# Side-chain swaps in a nanobody against EthD

The target is the ethyl tert-butyl ether degradation protein EthD from Sordariales, possibly one domain of it: MASDTLTFLYPNDSQAGYDMDYLIDKHMPMIQSRWNRSGLTSWAVTNFTPDPEGMPPVYAFAANLIWDKKESLSEALGGGDLDSIVNDMTDFNKKKPIILVGDTVGKTL

The starting nanobody, numbered sequentially along its chain: DVQLVESGGGLVQPGGSLRLSCAASGDISNILSLGWYRQAPGKQRELVATIYSDGKINYADSVKGRFTISRDNAKNTVYLQMNSLRPEDTAVYYCNAILLLRSRQIEWYWGQGTLVTVSS

In silico complex, binder last:
Amino acid sequence: MASDTLTFLYPNDSQAGYDMDYLIDKHMPMIQSRWNRSGLTSWAVTNFTPDPEGMPPVYAFAANLIWDKKESLSEALGGGDLDSIVNDMTDFNKKKPIILVGDTVGKTL
Amino acid sequence: DVQLVESGGGLVQPGGSLRLSCAASGDISNILSLGWYRQAPGKQRELVATIYSDGKINYADSVKGRFTISRDNAKNTVYLQMNSLRPEDTAVYYCNAILLLRSRQIEWYWGQGTLVTVSS
Repeated sequence: MASDTLTFLYPNDSQAGYDMDYLIDKHMPMIQSRWNRSGLTSWAVTNFTPDPEGMPPVYAFAANLIWDKKESLSEALGGGDLDSIVNDMTDFNKKKPIILVGDTVGKTL
Repeated sequence: DVQLVESGGGLVQPGGSLRLSCAASGDISNILSLGWYRQAPGKQRELVATIYSDGKINYADSVKGRFTISRDNAKNTVYLQMNSLRPEDTAVYYCNAILLLRSRQIEWYWGQGTLVTVSS
């Protein structure tokens, strides 16, 4: 069993943080709205936390996106929305995210 | 690594035509899409046309019927035929490639851009 996934890993930028309220309330709904037509079925965001002494994590957060059909991911990537999505969470001076393609090979039903 | 080199830009009068070329070289074994974007001064970069790996083509509404994208797989080159050019088509045109690397990362690459100026 496999469902196409994208994982975005956003670097921790020491000069500016990401707005998590904006991410959850605006950014992720915008992604859902744009990629629902390609078959995006779910998303999850993981915020990474500092160690007990306050050392910041290497990545600030991750977003995981799951499609229910294999070919749906290629439609999402090719539609011109990727550049807009990345720019919405980053500005000119921030590093772009690492974007990984995968399959979900195990989950709770 | 991947390199994209655009050519074919220039000055043309309204109603004229230009043909842009973008040659791709390097590790290009798994291209998900090749396309053209443009950026006018003071504006955000916008999609013009894209060819996907499955052969589907997408055009921005503003260029449909006037621009034609095509690809020569043997030369790893994508073309943009621009007809009936208007002053609002003035922009720097960028070639873009989206690849799935063997590391399973998605990377995208931009060319240096080629300037298209439409004026009398």

All structures and binding effects described here are computed predictions, not measurements.

## Asn58→Arg/Arg104→Leu/Ile106→Phe

What happens when the binder's CDR2 loop gains a charge, while CDR3 loses one and gains a ring?

Result: Predicted affinity falls sharply, and the starting design remains the parent, the best design so far. In that parent, binder Arg104 and Ile106 form backbone hydrogen bonds with Val101 and Ile99, respectively, on a target strand. Ile106 also packs against target Leu77, Ile99 and Val101, while binder Asn58 only grazes target Gly79. Phenylalanine may fit this hydrophobic patch poorly, but the variant cannot be placed reliably.

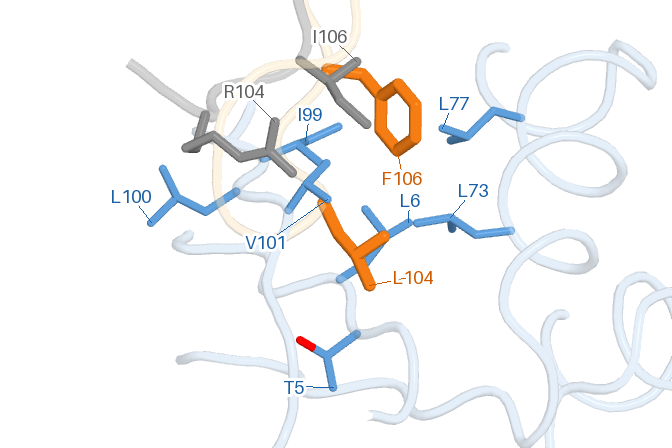
Ile106→Phe/Arg104→Leu laid onto the parent's pose near target Leu77, Ile99 and Val101, with old side chains gray, new ones orange and target residues blue. In every panel, a dashed line is a polar contact in that particular model; the discussion ignores those that don't recur across predictions.

## Arg104→Ile/Glu107→Tyr

How does the binder fare with two CDR3 charges removed?

Result: It is a poorer predicted binder than the parent. Binder Ile104 keeps the backbone bond to target Val101, but Tyr107 makes no lasting contact where Glu107 formed a salt bridge with target Lys96. Either swap could be responsible, and neither is kept.

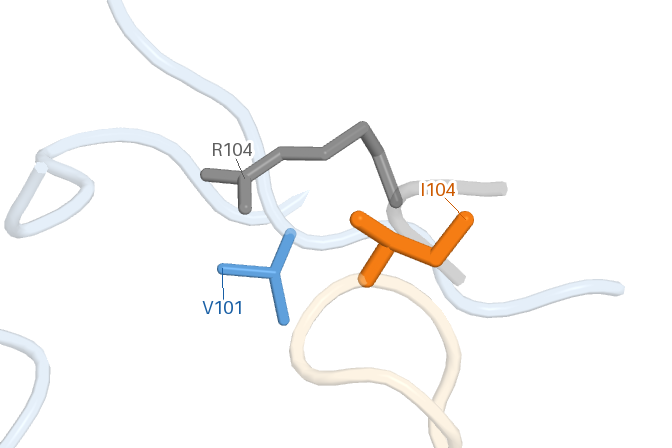
Arg104→Ile beside target Val101.

## Leu32→Tyr/Tyr52→Arg/Ile106→Met

What follows from one swap in each of the three CDRs?

Result: Predicted binding is greatly reduced. In the parent, binder Leu32 and Ile106 both rest against Leu77 on a target helix, and binder Tyr52 packs against target Gly78 and Gly79 and hydrogen-bonds to their backbone. The variant has no dependable pose, perhaps because several helix contacts are disturbed at once.

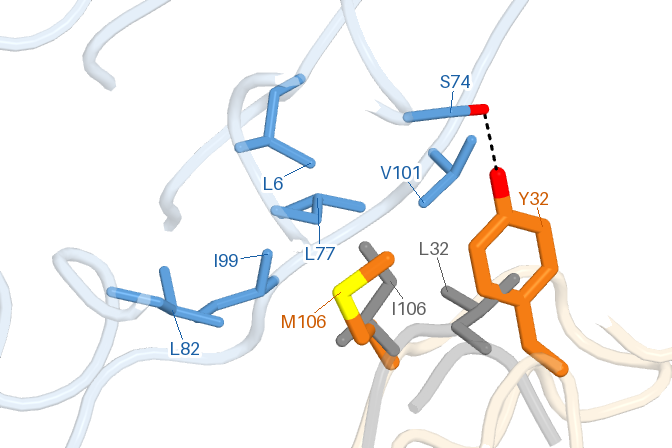
Ile106→Met/Leu32→Tyr near target Leu77, Leu82, Ile99 and Val101.

## Thr50→Val/Lys56→Ser/Ile106→Asn

How do two CDR2 swaps combine with a polar residue in CDR3?

Result: Predicted affinity is far lower, with no clear binding mode. The parent's Thr50 only brushes target Gly78, while its Lys56 forms a salt bridge with target Glu75 that serine cannot make. Asparagine at binder position 106 probably suits the hydrophobic patch poorly, though its effect is not isolated.

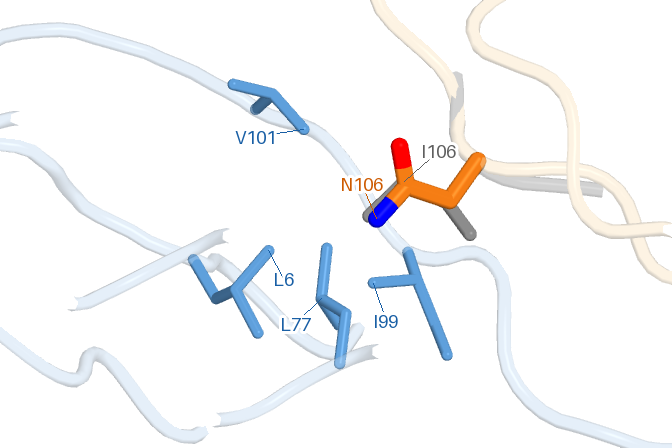
Ile106→Asn laid onto the parent's pose among target Leu6, Leu77, Ile99 and Val101.

## Asp54→Ser/Lys56→Arg/Ile57→Met

What do three closely spaced CDR2 swaps do?

Result: Predicted affinity rises, and this variant becomes the parent. Where Asp54 had no stable contact, binder Ser54 hydrogen-bonds to the backbone of target Gly78 through both main chain and side chain. Binder Arg56 bonds to the backbone of target Gly79, replacing lysine's salt bridge. Position 57 still has no steady partner, and binder Ile106 gains packing against target Leu82. Glycines leave their backbone accessible, which may favor these hydrogen-bond donors, but no single swap can take the credit.

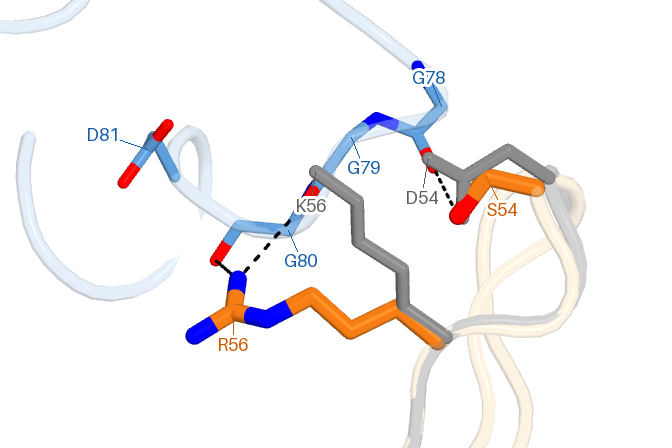
Asp54→Ser/Lys56→Arg near target Gly78 to Asp81, with the old binder laid onto the new pose.

## Leu32→Ala/Arg104→Phe

What if a CDR1 side chain shrinks and a CDR3 arginine turns aromatic?

Result: The variant is a much poorer predicted binder, and its placement is uncertain. Alanine may be too short to reach target Leu77 as leucine does. The parent's Arg104 both packs against and backbone-bonds to target Val101, so replacing it may also cost something.

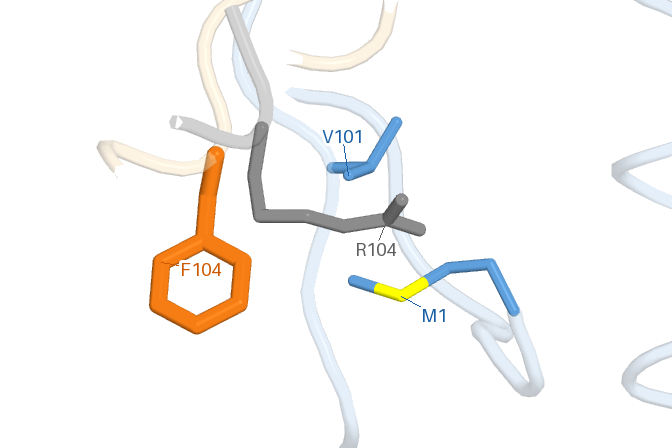
Arg104→Phe with target Met1 and Val101.

## Ser54→Tyr/Arg104→Asn/Gln105→Leu

How does a ring in CDR2 fare alongside two adjacent CDR3 swaps?

Result: Predicted affinity drops steeply, and no reliable pose emerges. In the parent, Ser54 bonds to target Gly78, while Arg104 and Gln105 lie against target Val101 and Leu100, respectively. Tyrosine may be too large for serine's close approach, although the swaps along the strand could matter as much.

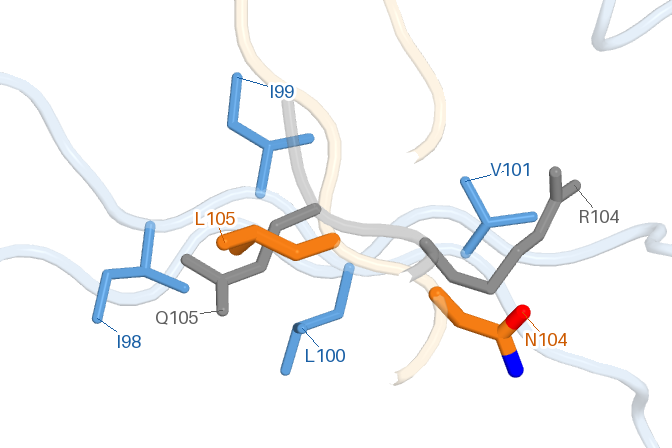
Arg104→Asn/Gln105→Leu beside target Ile98 to Val101.

## Ser54→Arg/Arg56→Pro/Leu100→Lys

What comes of arginine and proline in CDR2, with lysine in CDR3?

Result: Predicted binding is reduced, and the binder shifts. Its Arg54 forms a salt bridge with target Glu71 in place of the bonds to Gly78, and Pro56, which cannot donate a hydrogen bond, loses target Gly79. Binder Lys100 still packs against target Val101, but Ile106 loses target Leu82. The new salt bridge apparently does not offset these losses.

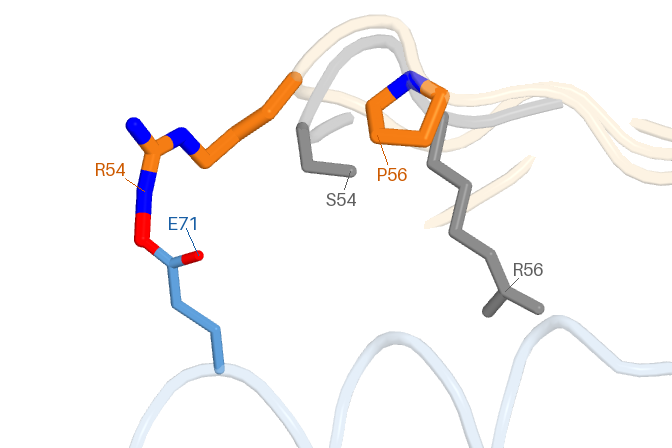
Ser54→Arg/Arg56→Pro with target Glu71, the old binder laid onto the new pose.

## Ser53→Thr/Leu100→Gly

What if CDR2 gains a methyl group and CDR3 loses a side chain?

Result: Predicted affinity is much lower, with no trustworthy pose. The parent's Ser53 hardly meets target Gly78, whereas its Leu100 packs against target Val101. Glycine would remove that packing and may loosen the loop, though threonine could also contribute.

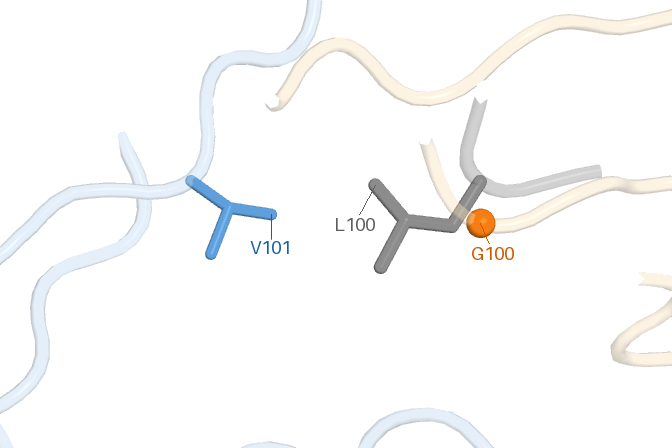
Binder Leu100→Gly beside target Val101.

## Ser53→Ala/Gln105→Arg

What is the effect of removing a CDR2 hydroxyl and lengthening a CDR3 side chain?

Result: This is a better predicted binder, and both swaps pass into the parent. Binder Arg105 packs against target Ile98 and Leu100, where glutamine reached only Leu100. Binder Ala53, like serine, just skims target Gly78. Arginine's long aliphatic stem may cover more of the strand, but the two effects are not separated.

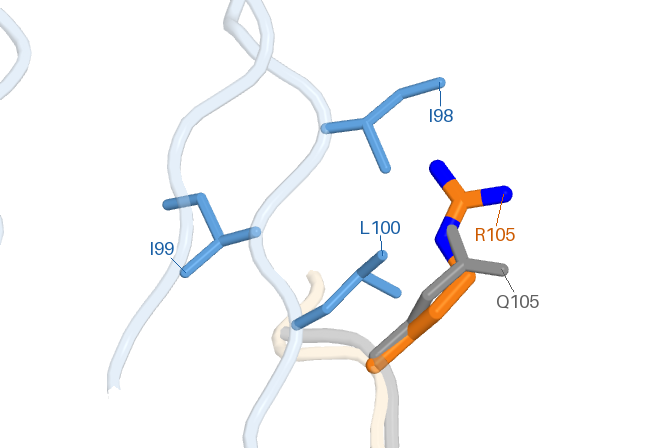
Gln105→Arg with target Ile98, Ile99 and Leu100.

## Tyr52→Asn/Ser54→Thr/Ile106→Asp

How does an acid in CDR3 fare with two CDR2 swaps?

Result: Predicted binding is severely reduced, leaving the pose unresolved. In this parent, Tyr52 lies against target Gly80, Ser54 bonds to target Gly78, and Ile106 sits among target Leu77, Leu82, Ile99 and Val101. Burying a carboxylate in that patch is probably costly, and the CDR2 swaps may add to the penalty.

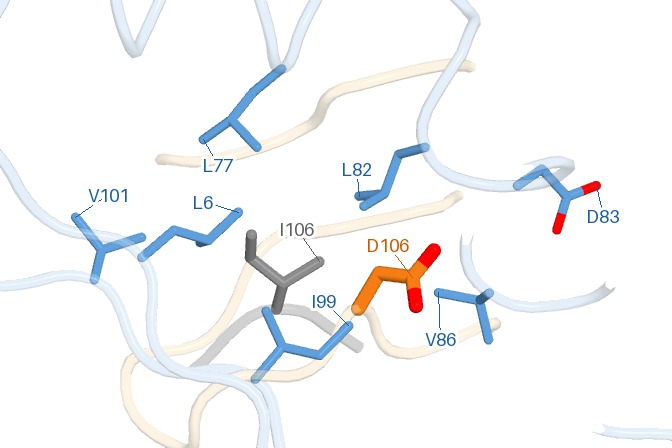
Ile106→Asp laid onto the parent's pose near target Leu77, Leu82, Ile99 and Val101.

## Arg56→Ser/Arg105→Trp/Trp108→Tyr

What happens when CDR2 and CDR3 each lose an arginine and a CDR3 ring shrinks?

Result: Predicted affinity falls, and the pose moves. Binder Tyr108 keeps tryptophan's packing against target Val86, Lys96 and Ile99, adding Thr90, Pro97 and a hydrogen bond to Lys96, but loses Leu82 and the bond to Asp83. Binder Trp105 retains only target Leu100, and Ser54 and Ser56 lack the parent's bonds to the target glycines. Binder Leu32 moves from target Leu77 to Leu82, and binder Tyr37 bonds to target Asp83 and Asn87. The new contacts seem not to compensate for the old.

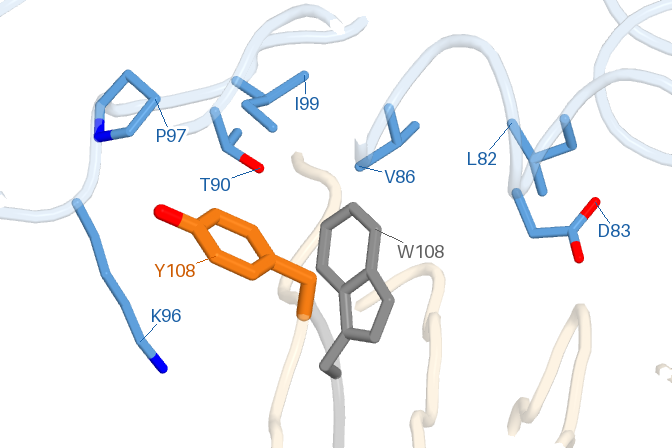
Trp108→Tyr near target Asp83, Val86, Thr90, Lys96 and Ile99.

## Arg104→Asn/Arg105→Tyr/Ile106→Trp

What does replacing three consecutive CDR3 residues do?

Result: It gives a far poorer predicted binder with no credible pose. The parent's segment runs along target Ile98 to Val101, held by backbone bonds and packing. Tryptophan's bulk at position 106 might disrupt that pairing, as might the loss of either arginine.

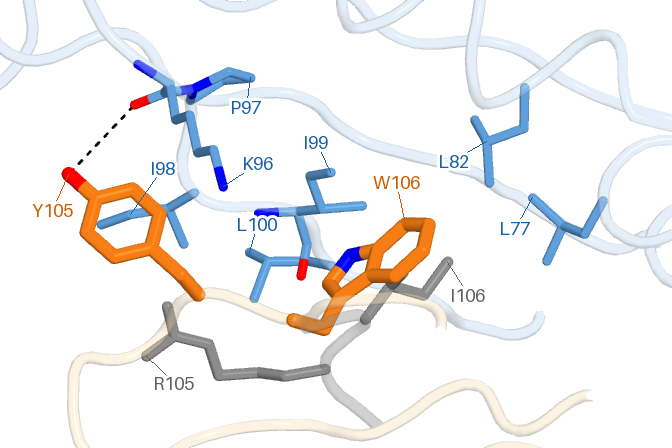
Ile106→Trp/Arg105→Tyr near target Leu77, Leu82 and Lys96 to Leu100.

## Leu32→Gly/Arg56→His/Ile106→Thr

How does the binder respond to a shorter residue in each CDR?

Result: Predicted affinity falls a long way, and the variant's position is unclear. Binder Leu32 and Ile106 both cover target Leu77 in the parent, and glycine and threonine offer less hydrophobic surface. Histidine may also fail to reach target Gly79 as arginine does.

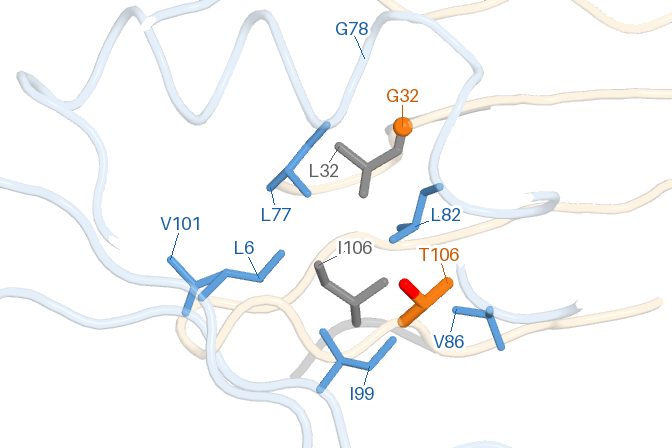
Ile106→Thr/Leu32→Gly laid onto the parent's pose near target Leu77, Leu82, Ile99 and Val101.

## Leu34→Met/Ile98→Leu/Glu107→Asp

What do conservative swaps in CDR1 and CDR3 change?

Result: Predicted binding is improved, and all three are carried forward. Binder Leu98 packs against target Leu82, whereas isoleucine met target Asp83. Binder Trp108 shifts its packing the opposite way, from Leu82 to Asp83. Binder positions 34 and 107 have no persistent contact in either parent or variant. Pairing two leucines is a plausible benefit, but indirect effects of the other swaps remain possible.

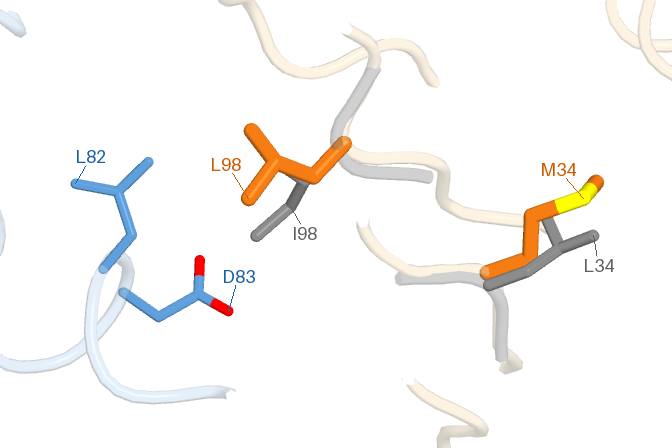
Binder Ile98→Leu/Leu34→Met with target Leu82 and Asp83.

## Tyr52→Ile/Ile106→Ala

What if CDR2 loses a ring and a CDR3 side chain is cut to a methyl?

Result: Predicted affinity is far below the parent's, with no settled pose. Alanine probably cannot fill the space among target Leu77, Leu82, Ile99 and Val101. Binder Ile52 may also fail to reproduce tyrosine's packing against target Gly80.

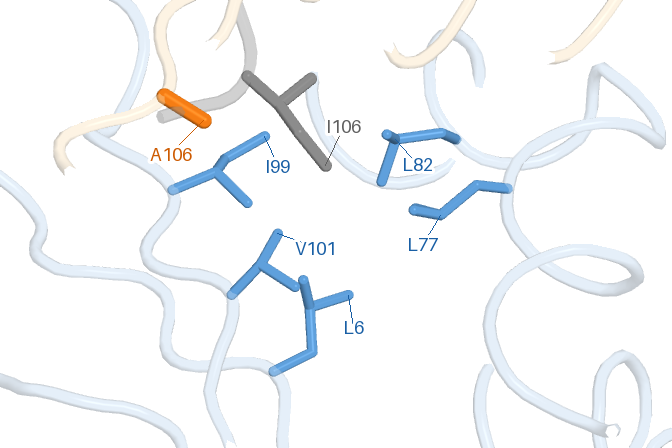
Ile106→Ala among target Leu6, Leu77, Leu82, Ile99 and Val101.

## Ser33→Gly/Leu98→Ile/Arg102→Pro

How does restoring binder Ile98 combine with glycine in CDR1 and proline in CDR3?

Result: Predicted binding is greatly reduced, so the parent stays. Binder Ile98 only grazes target Leu82 and Asp83, and Trp108 stops packing against Asp83. Binder Arg45, Tyr52 and Arg56 gain contacts with target Phe92, Asp83 and Asp81, respectively. The contacts do not explain so large a drop. Binder positions 33 and 102 have no steady partner before or after, but their swaps may alter loop shape.

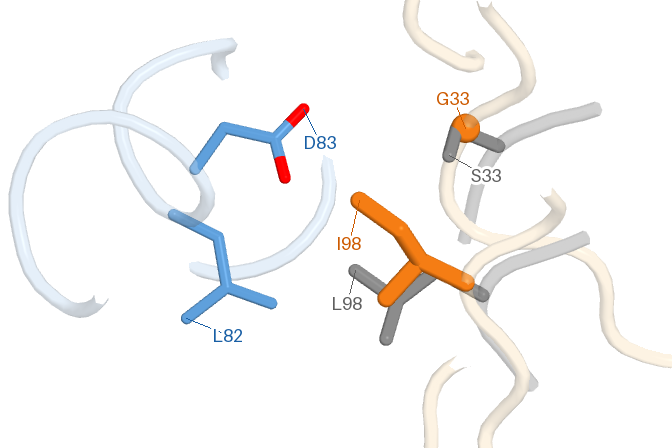
Leu98→Ile/Ser33→Gly with target Leu82 and Asp83.

## The final design and what the target favors

The best design carries Leu34→Met/Ser53→Ala/Asp54→Ser/Lys56→Arg/Ile57→Met/Ile98→Leu/Gln105→Arg/Glu107→Asp. Its predicted affinity is far higher than the starting design's, and its interface is modelled with moderate confidence.

Final sequence: DVQLVESGGGLVQPGGSLRLSCAASGDISNILSMGWYRQAPGKQRELVATIYASGRMNYADSVKGRFTISRDNAKNTVYLQMNSLRPEDTAVYYCNALLLLRSRRIDWYWGQGTLVTVSS

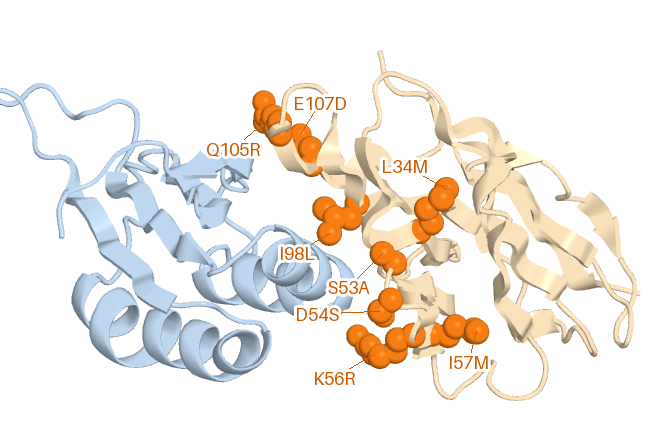
The final complex, with the target pale blue, the binder pale orange and side chains that differ from the start as orange spheres.

The predictions favor a CDR3 that pairs its backbone with the target strand through Arg104 and Ile106, with the isoleucine seated among target Leu77, Leu82, Ile99 and Val101. Around it, binder leucines at 32, 98 and 100 cover target Leu77, Leu82 and Val101, respectively. The binder's long Arg105 lies on target Leu100, and its large Trp108 spans target Val86, Lys96 and Ile99 while hydrogen-bonding to Asp83.

In CDR2, they favor residues that suit the target's glycines: aromatic Tyr52 against Gly80, small Ala53 against Gly78, and Ser54 and Arg56 bonding to the backbone of Gly78 and Gly79.

Because every swap comes with others, these preferences are inferences. The predictions argue most consistently against replacing binder Ile106, whether with larger, smaller, more flexible or polar residues. They also disfavor replacing binder Leu32, Tyr52, Leu100 or Arg104, and trading the bonds to the target's glycine backbone for polar contacts elsewhere.